# Reading a minibinder interface, mutation by mutation

The target is a VTC domain-containing protein from Campylobacterota, or possibly one domain of it: MNDNRYEIKFILNESELVEAYYFLKMIGSFSPYPNRSINSLYFDTVDFQCVRDNLAGISQRHKVRLRWYDENNNNNFQHPVLEIKKRNARLGSKSKYIIPNITKKDILNQTANTISNNVFKYIQKNYEYDYLLNEQYIPIICINYNREYYETSDGLRITIDKNINFRNITFNNSITHYNPIPYNEYIMELKFPIEMKNNVANKIRYLNLTPKRHSKYLTGMAKLGYAVYI

The starting design is an 85-residue minibinder: GLEGILRRMRELMTGAQYRDFSRRARRLARNPRFSPRNQGIVVQRLLIMLYIVDQARDDEAERARQVRFVIRKFDNLERYMLSLI

Structure prediction before any mutation:
């Protein structure tokens, strides 16, 4: 079921991050979840269909990624999840496919090609057909960052992403083969139901920051030299 | 490298498909308006196209389908890469 939520993003330097924390305190936010280290292996077609559609701003566009969390000191390892993030104009949805037969050791030690084949074969065998998965998807970049979670009692969700970094992925190498390239900005994202639009607008008026369009995927592709995104 | 990829593609395509594909692939991968990095990206995508077709090498009907598929993908890649220059 699609969720009718708006997303507002801010790109923050160090001083703006301080302002963001004051904002979070001012609106009475609390942290419902511990911080997480998030990994996202992005896929695209051999002819860069996802990048092309997203750069052109085509109304119907999607992103394909395998997501997993680092588990440093806890045996609550969650299975990697393949996500298809779909946009149709302003409306977004997410399809999730749990991949239980891939361990963290597999992700770290097998080639990106092997991981990719296992993911898509598992989905083909175990899930109902999604026409977006007709394409042959190739792993292309991996994005890692630390996410902080915040909420307000009235349902505003806020995340702050820190220590964002991008890795180039080549087909026949492991996901960790190349060193990451750091991204020195922080991303704050507000997610809220449509009915909260005016409430949120009033809250952010005093933030003194301008919302911006941001895609970690497009930014990573540009930083790694795959596509010129300005 | 590029010539090794094309030599293997010759074994998997018809003669007419190969002549057109190889001429265009060389022109794109060696385009002097591309940086060496962008030339390398073209070669990387050609290698992936080879792997796609090669997976079906022992099934003539499926191989023919995959060849037509990668040729369509190459058309799109060519258009996209040229739009960057």
């Amino acid at each position: 079921m699609n969720d009718n939520r708006y997303e507002i993003k801010f790109i923050l330097n160090e001083s703006e991050l301080v302002e963001a924390y004051y904002f979070l305190k001012m609106i009475g936010s609390f942290s419902p979840y511990p911080n997480r280290s998030i990994n996202s292996l992005y896929f695209d077609t051999v002819d860069f269909q996802c990048v092309r559609d997203n750069l052109a701003g085509i109304s119907q566009r999607h992103k394909v990624r395998l997501r997993w969390y680092d588990e440093n000191n806890n045996n609550n390892f969650q299975h990697p999840v393949l996500e298809i993030k779909k946009r149709n104009a302003r409306l977004g949805s997410k399809s999730k496919y749990i991949i239980p037969n891939i361990t963290k050791k597999d992700i770290l030690n097998q080639t990106a090609n092997t991981i990719s084949n296992n993911v898509f074969k598992y989905i083909q065998k175990n899930y109902e057909y999604d026409y977006l998965l007709n394409e042959q998807y190739i792993p292309i970049i991996c994005i890692n960052y630390n996410r902080e979670y915040y909420e307000t009692s009235d349902g505003l969700r806020i995340t702050i992403d820190k220590n964002i970094n991008f890795r180039n992925i080549t087909f026949n190498n492991s996901i960790t083969h190349y060193n990451p390239i750091p991204y020195n900005e922080y991303i704050m994202e507000l997610k809220f139901p449509i009915e909260m639009k005016n409430n949120v607008a009033n809250k952010i008026r005093y933030l003194n920051l301008t919302p911006k369009r941001h895609s970690k995927y497009l930014t990573g592709m540009a930083k790694l030299g795959y596509a010129v995104y300005i | 490298g590029l010539e090794g990829i094309l030599r293997r593609m010759r074994e998997l395509m018809t003669g007419a498909q190969y002549r057109d594909f190889s001429r265009r692939a060389r022109r794109l991968a060696r385009n002097p308006r591309f940086s060496p990095r962008n030339q390398g990206i073209v070669v990387q995508r050609l290698l992936i196209m080879l792997y796609i077709v090669d997976q079906a090498r022992d099934d003539e009907a499926e191989r023919a389908r995959q060849v037509r598929f990668v040729i369509r993908k190459f058309d799109n890649l060519e258009r996209y890469m040229l739009s960057l220059i």

The binder meets the target with helices 3 and 4. Helix 3 lies across a largely hydrophobic surface formed by target Val46, Phe48, Ile138, Phe171 and Tyr226. Helix 4 shares part of this surface and reaches the target's charged Asp47, Arg52 and Glu135.

All structures and outcomes here are computed predictions, and none comes from an experiment. Each variant is compared with its parent, the best design so far, and mutations are always in the binder.

## 1. Q66K and L84V

Problem: On helix 4, Gln66 only grazes target Gln136, and Leu84 target Val228. What happens with lysine and valine in their places?

Solution: The variant outperforms the starting design in silico and becomes the parent. Lys66 has no lasting partner, and Val84 just brushes target Tyr226 and Val228. These contacts do not explain the gain, and neither mutation can be credited alone.

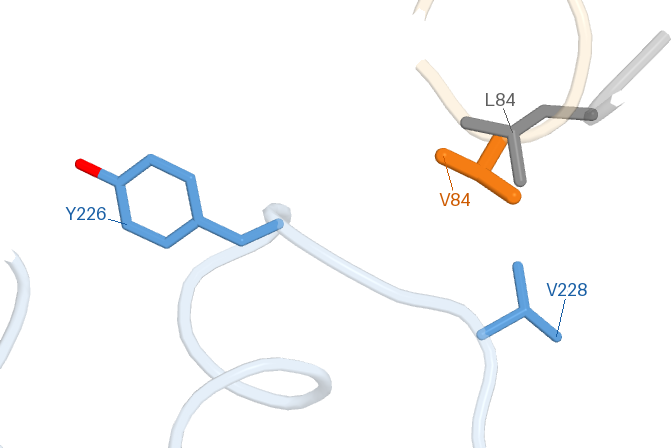
L84V beside target Tyr226 and Val228, with the old side chain gray, the new one orange and target residues blue. Here and below, any dashes link polar atoms that lie close in one sampled model; only those that persist from model to model count as bonds in the text.

## 2. R45W and N76R

Problem: Arg45, on helix 3, rests against target Val46, Phe48 and Ile138 and hydrogen-bonds to the Val46 backbone. Asn76, on helix 4, hydrogen-bonds to target Asp47 and touches target Arg52. How do bulkier residues fare?

Solution: The predicted effect is strongly negative. No reliable binding arrangement emerges. A rigid indole may not fit where arginine bends, or Arg76 may repel target Arg52.

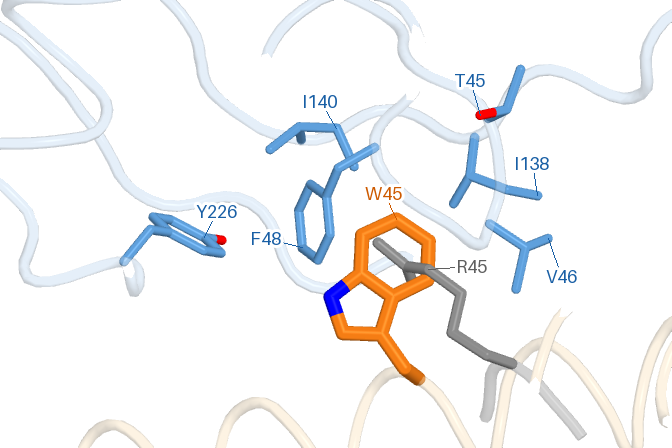
R45W near target Val46, Phe48 and Ile138.

## 3. I41L and Q44H

Problem: On helix 3, Ile41 lies against target Phe48 and Tyr226, and Gln44 against target Phe171. What do an isomer and an imidazole ring change?

Solution: This variant is predicted to bind far worse. Leu41 keeps the same partners and His44 adds target Thr170, but binder Arg37 and Tyr80 lose their hydrogen bonds to target Tyr226. Those losses may outweigh the contacts gained elsewhere.

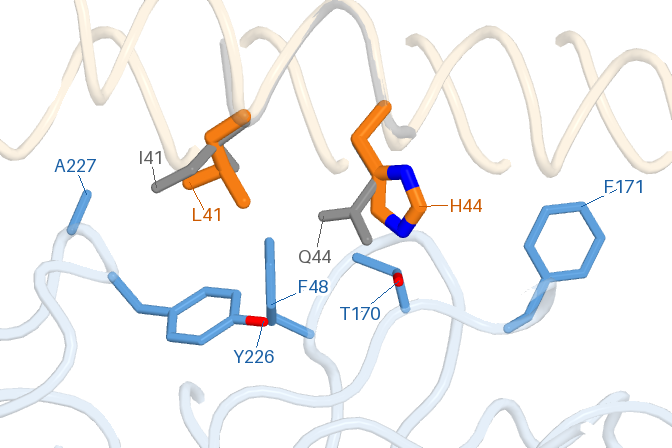
I41L and Q44H near target Phe48, Thr170, Phe171 and Tyr226, with the parent laid onto the new pose.

## 4. N76D and Y80Q

Problem: Asn76 hydrogen-bonds to target Asp47. One turn along, Tyr80 contacts target Phe48, Val51 and Arg52 and bonds to the backbone of target Tyr226. What follows from an acid at 76 and an amide at 80?

Solution: The pair is predicted to be highly deleterious, and the binder's placement becomes uncertain. Asp76 would put like charge beside target Asp47, while Gln80 gives up a broad aromatic surface. Either could be responsible.

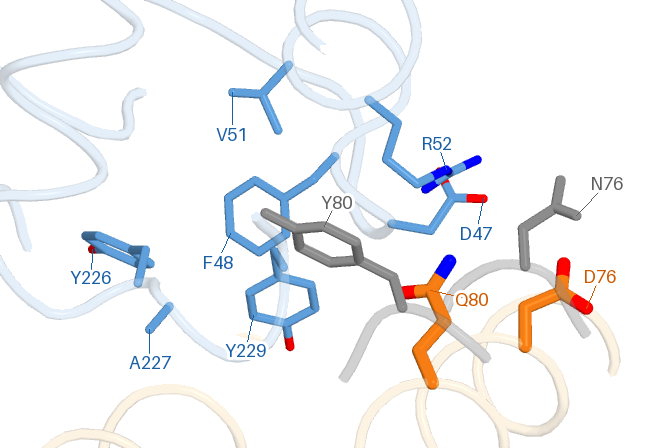
N76D and Y80Q near target Asp47, Phe48, Arg52 and Tyr226.

## 5. R37Q and R45Q

Problem: Arg37, on helix 3, hydrogen-bonds to target Asn168, Tyr226 and the Leu224 backbone. Arg45 covers target Val46, Phe48 and Ile138. What if both become glutamine?

Solution: The variant underperforms in silico. Of those hydrogen bonds, Gln37 retains only the one to target Leu224. Gln45 keeps target Val46 and Phe48 but misses Ile138. Shorter reach and lost charge are plausible causes, despite new bonds elsewhere to the backbone of target Ala227.

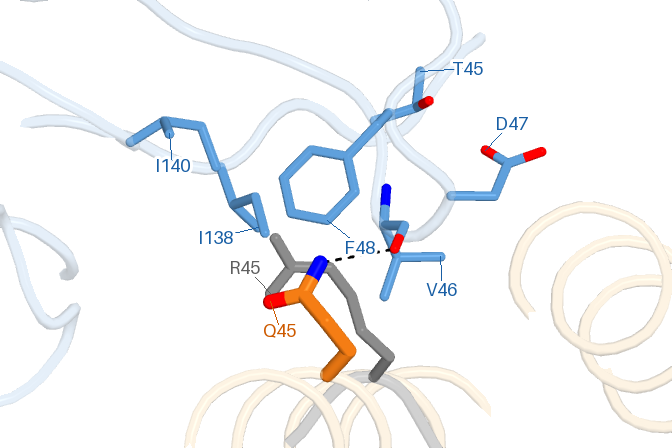
R45Q near target Val46, Phe48 and Ile138.

## 6. L77R and Y80L

Problem: On helix 4, Leu77 sits against target Asp47 and Phe48, and Tyr80 against target Phe48, Val51 and Arg52. How does this surface receive arginine and leucine?

Solution: Predicted binding is much worse, with no dependable model of the complex. Arginine might pair with target Asp47, but it also brings charge to a hydrophobic contact. Leucine, meanwhile, cannot reproduce tyrosine's hydrogen bond.

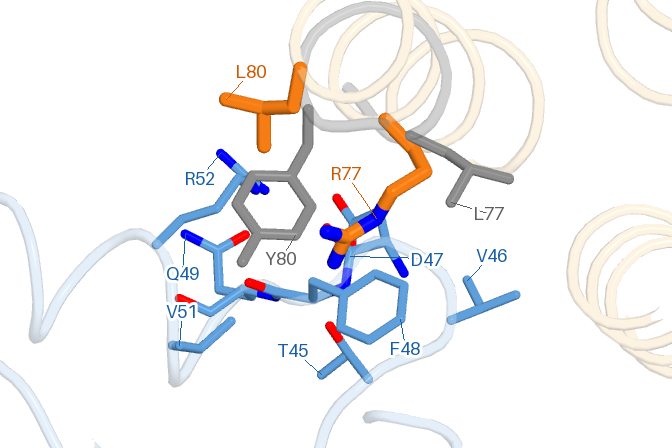
L77R and Y80L laid onto the parent's pose, near target Asp47, Phe48, Val51 and Arg52.

## 7. R37G and R45Q

Problem: Arg37 bonds to target Asn168, Leu224 and Tyr226, and Arg45 to target Val46. What if glutamine at 45 now comes with glycine at 37?

Solution: The variant underperforms by a wide margin in silico. Gly37 makes no persistent contact, while Gln45 behaves as in variant 5. Since those variants differ only at 37, the steeper decline probably reflects the missing side chain or glycine's tendency to loosen helices.

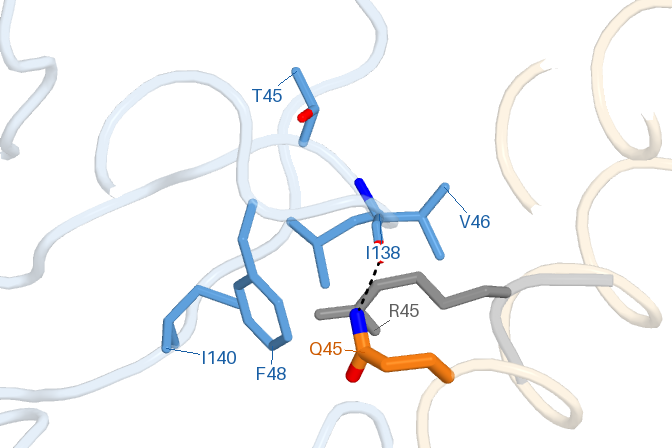
R45Q beside target Val46, Phe48, Ile138 and Ile140.

## 8. R37H

Problem: Arg37 links target Asn168, Leu224 and Tyr226. Histidine can also donate hydrogen bonds, so how does it compare?

Solution: The mutation is predicted to be deleterious. His37 only skims those residues, suggesting that its compact ring cannot span the distance that arginine does.

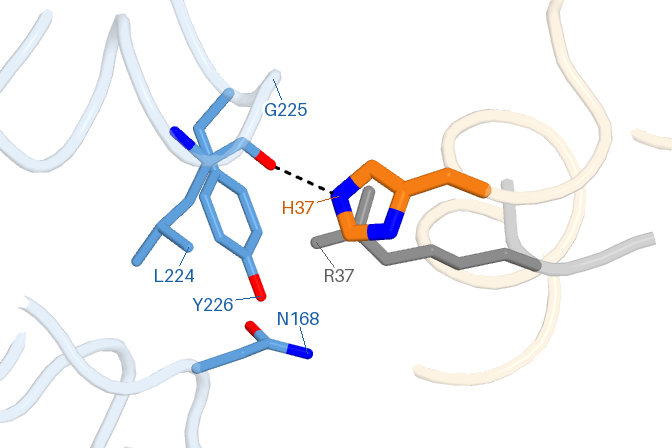
R37H near target Asn168, Leu224 and Tyr226.

## 9. R45Y and L77A

Problem: Arg45 and Leu77 meet target Phe48 from different helices. What comes of making the first aromatic and the second small?

Solution: The predicted effect is large and negative, and the binder cannot be placed with confidence. Tyrosine may fit poorly, and alanine may leave a gap beside target Phe48.

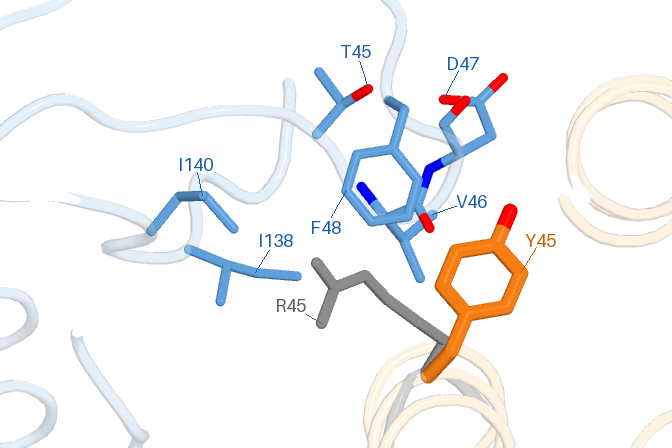
R45Y laid onto the parent's pose, near target Val46, Phe48 and Ile138.

## 10. Q44E and V84Q

Problem: Gln44 touches target Phe171, while Val84 has only glancing contact with target Tyr226 and Val228. What does greater polarity do at these positions?

Solution: The variant is predicted to bind better, and both mutations carry forward. Glu44 lies against target Thr170, and Gln84 hydrogen-bonds to the backbone of target Val228, which valine's side chain cannot do. Binder Ile48 and Tyr51 now contact target Phe171. Together these gains may outweigh the losses, including Arg45's bond to target Val46.

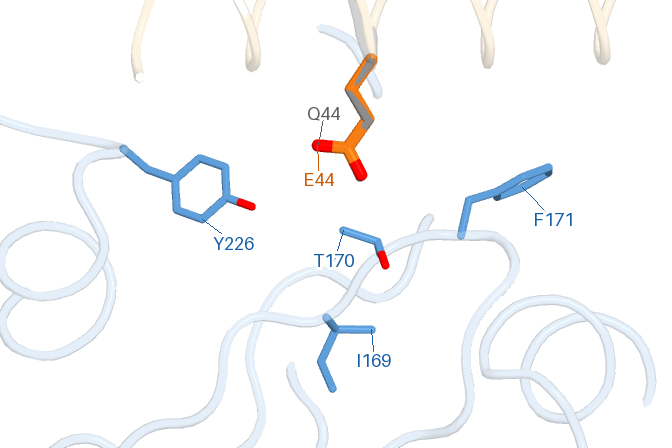
Q44E near target Thr170 and Phe171, with the previous parent laid onto the new pose.

## 11. N38L and M81F

Problem: Asn38, on helix 3, scarcely reaches target Gly225, and Met81, on helix 4, scarcely reaches target Phe48. What do leucine and phenylalanine bring?

Solution: The variant underperforms its parent in silico. Leu38 remains peripheral, Phe81 packs against target Phe48, and Arg45 regains its bond to target Val46. The contacts look richer and leave the decline unexplained.

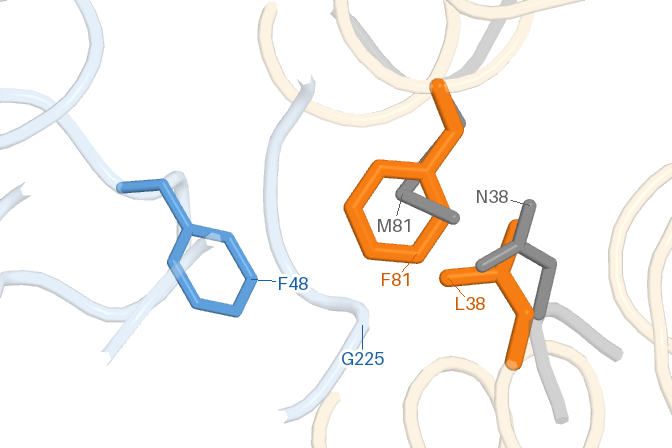
N38L and M81F with target Gly225 and Phe48.

## 12. R45L

Problem: In this parent, Arg45 simply rests on the hydrophobic target residues Val46 and Phe48. How does leucine serve there?

Solution: It is predicted to bind far worse, and no trustworthy complex is obtained. This single mutation suggests that hydrophobicity is not enough at 45. Arginine's length, flexibility or charge probably matters too.

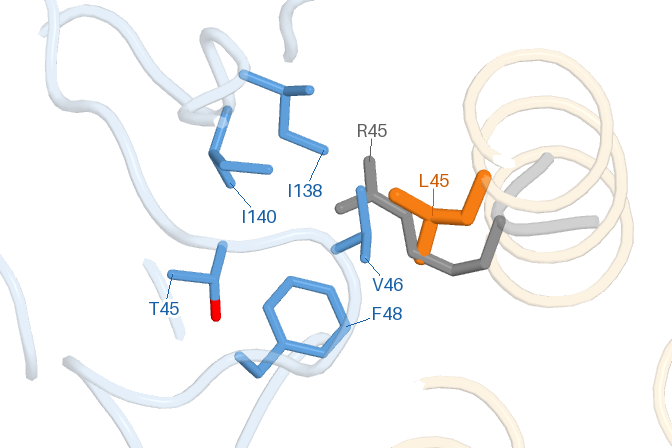
R45L near target Val46, Phe48 and Ile138.

## 13. R37Q

Problem: Arg37 still hydrogen-bonds to target Asn168, Tyr226 and the Leu224 backbone. What does glutamine do on its own?

Solution: The mutation is predicted to be strongly deleterious. Gln37 holds only the bond to target Leu224. As with histidine and glycine, the likely deficit is a long side chain with several donors. Variant 5 declines less, but it has a different parent and a second mutation.

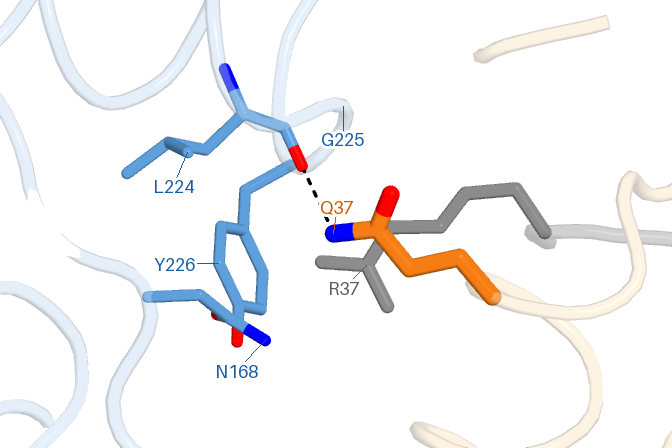
R37Q near target Asn168, Leu224 and Tyr226.

## 14. N38Q

Problem: Asn38 makes faint contact with target Gly225. What happens when its side chain grows by a methylene group?

Solution: The predicted effect is positive, and this variant becomes the parent. Gln38 has no stable target contact, so the interface offers no direct explanation. Glutamine suits helices better than asparagine, but so does the leucine of variant 11, where lost polarity or M81F might mask such a benefit.

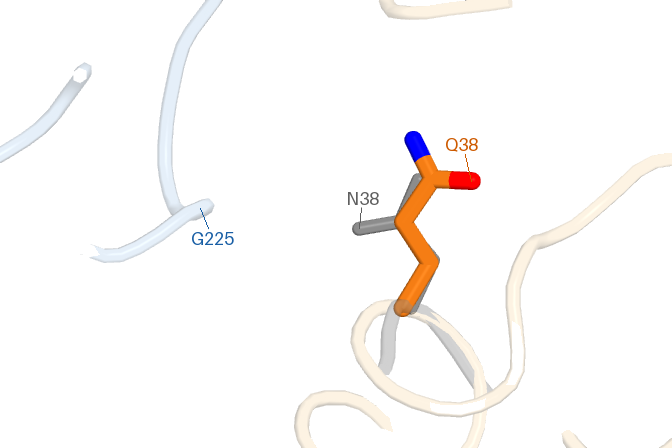
N38Q with target Gly225.

## 15. M49K

Problem: Met49, on helix 3, leans on target Val46. Lysine is similarly long and unbranched, but charged. How does it fare?

Solution: The variant underperforms severely in silico, leaving its position on the target unresolved. A likely reason is the cost of removing water from a charged amine beside a nonpolar valine.

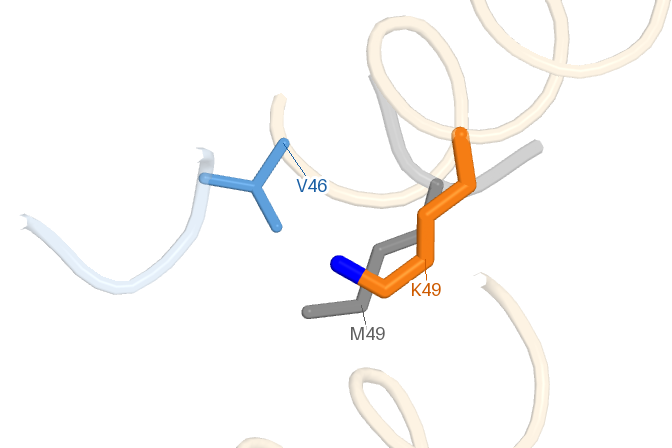
M49K with target Val46.

## 16. E44P and K73R

Problem: Glu44 touches target Thr170 and bonds to the backbone of target Phe171. Lys73, on helix 4, forms salt bridges with target Asp47 and Glu135. What do proline and arginine do?

Solution: Together they are predicted to be very deleterious, and no convincing pose results. Proline lacks a backbone NH and may distort helix 3. Arginine preserves the charge at 73 with a different shape, but its own effect cannot be separated.

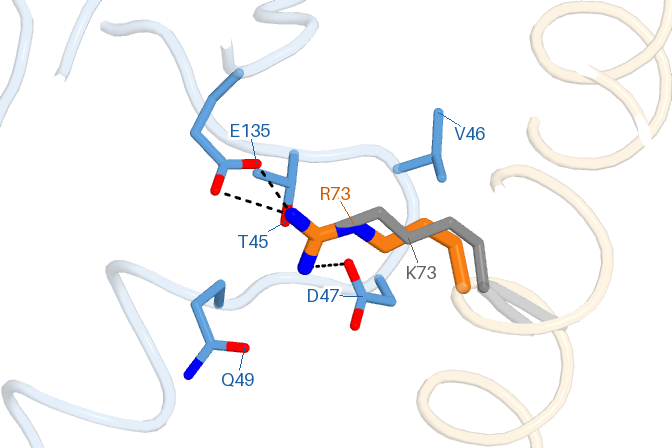
K73R near target Val46, Asp47 and Glu135.

## 17. Q84L

Problem: Gln84 contacts target Val228 and hydrogen-bonds to its backbone. What if the original leucine returns?

Solution: This variant is predicted to bind worse. Leu84 settles against target Tyr226 and Ala227 without the backbone bond, and binder Arg37 loses its hydrogen bonds as well. Glutamine may therefore help hold this stretch of the target in register with Arg37.

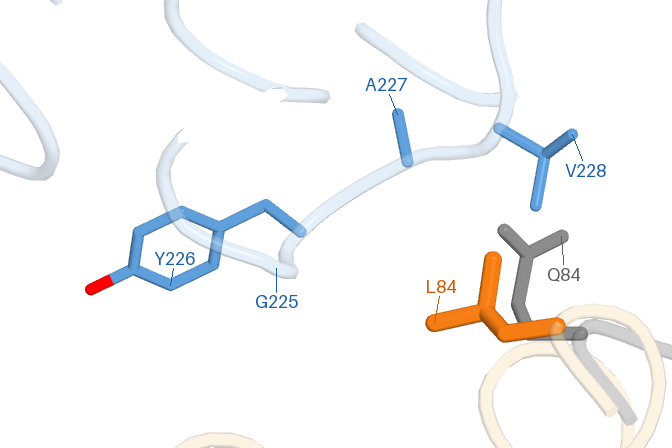
Q84L near target Tyr226, Ala227 and Val228.

## 18. L47F and L77V

Problem: Leu47, on helix 3, grazes target Asn172, while Leu77 contacts target Asp47 and Phe48. What results from enlarging one and shortening the other?

Solution: The pair is predicted to be roughly neutral, so the parent stays. Phe47 packs against target Phe171 and Asn172, while Val77 keeps target Asp47 but loses Phe48. A gain and a loss may cancel, or both may be small.

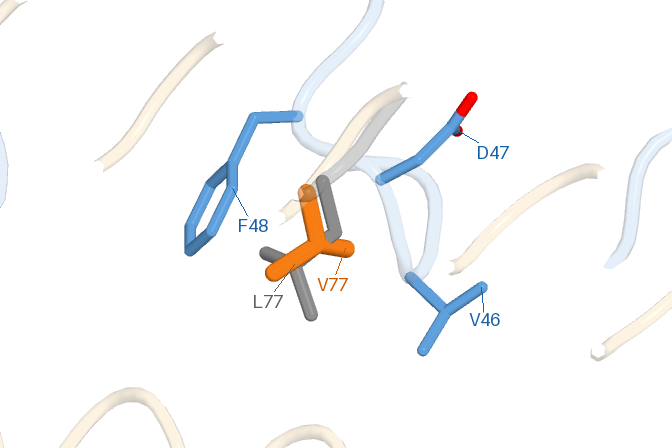
L77V near target Val46, Asp47 and Phe48.

## What this target wants

The best design is variant 14, which carries N38Q, Q44E, Q66K and L84Q and far outperforms the start in silico, with a confidently predicted interface.

Its sequence is: GLEGILRRMRELMTGAQYRDFSRRARRLARNPRFSPRQQGIVVERLLIMLYIVDQARDDEAERARKVRFVIRKFDNLERYMLSQI

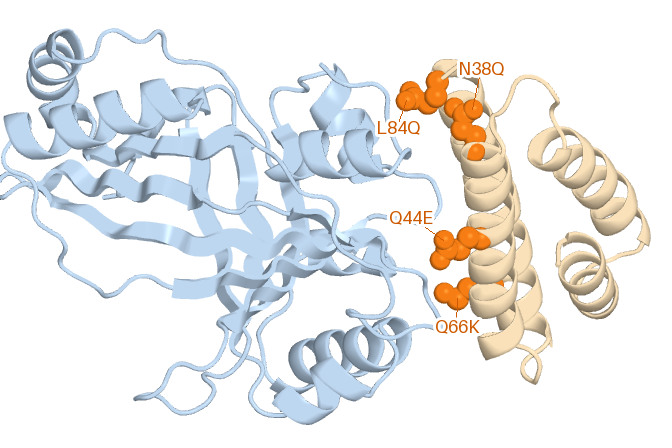
The final complex, with the target pale blue, the binder pale orange and side chains that differ from the start as orange spheres.

The predictions favor a hydrophobic center ringed by polar contacts. Single mutations give the clearest guidance. They favor arginine at binder position 37 to bridge target Asn168, Leu224 and Tyr226, and arginine at 45 over target Val46 and Phe48. They also prefer nonpolar methionine at 49, glutamine at 84 to reach the backbone of target Val228, and glutamine at 38 despite its lack of steady contact.

Paired mutations give less certain support to binder Ile41, Leu77 and Tyr80 around target Phe48, although valine at 77 is tolerated alongside L47F. The same caution applies to Lys73 and Asn76 facing target Asp47, and to Glu44 beside target Thr170. Binder Ile48, Tyr51 and Ile52 complete the modelled packing but are untested.

The predictions disfavor shortening either interface arginine, putting leucine at 45 or 84, and placing lysine against target Val46. With less certainty, they also argue against aromatic rings at 45, proline at 44, charge at 76 or 77, and giving up the tyrosine at 80.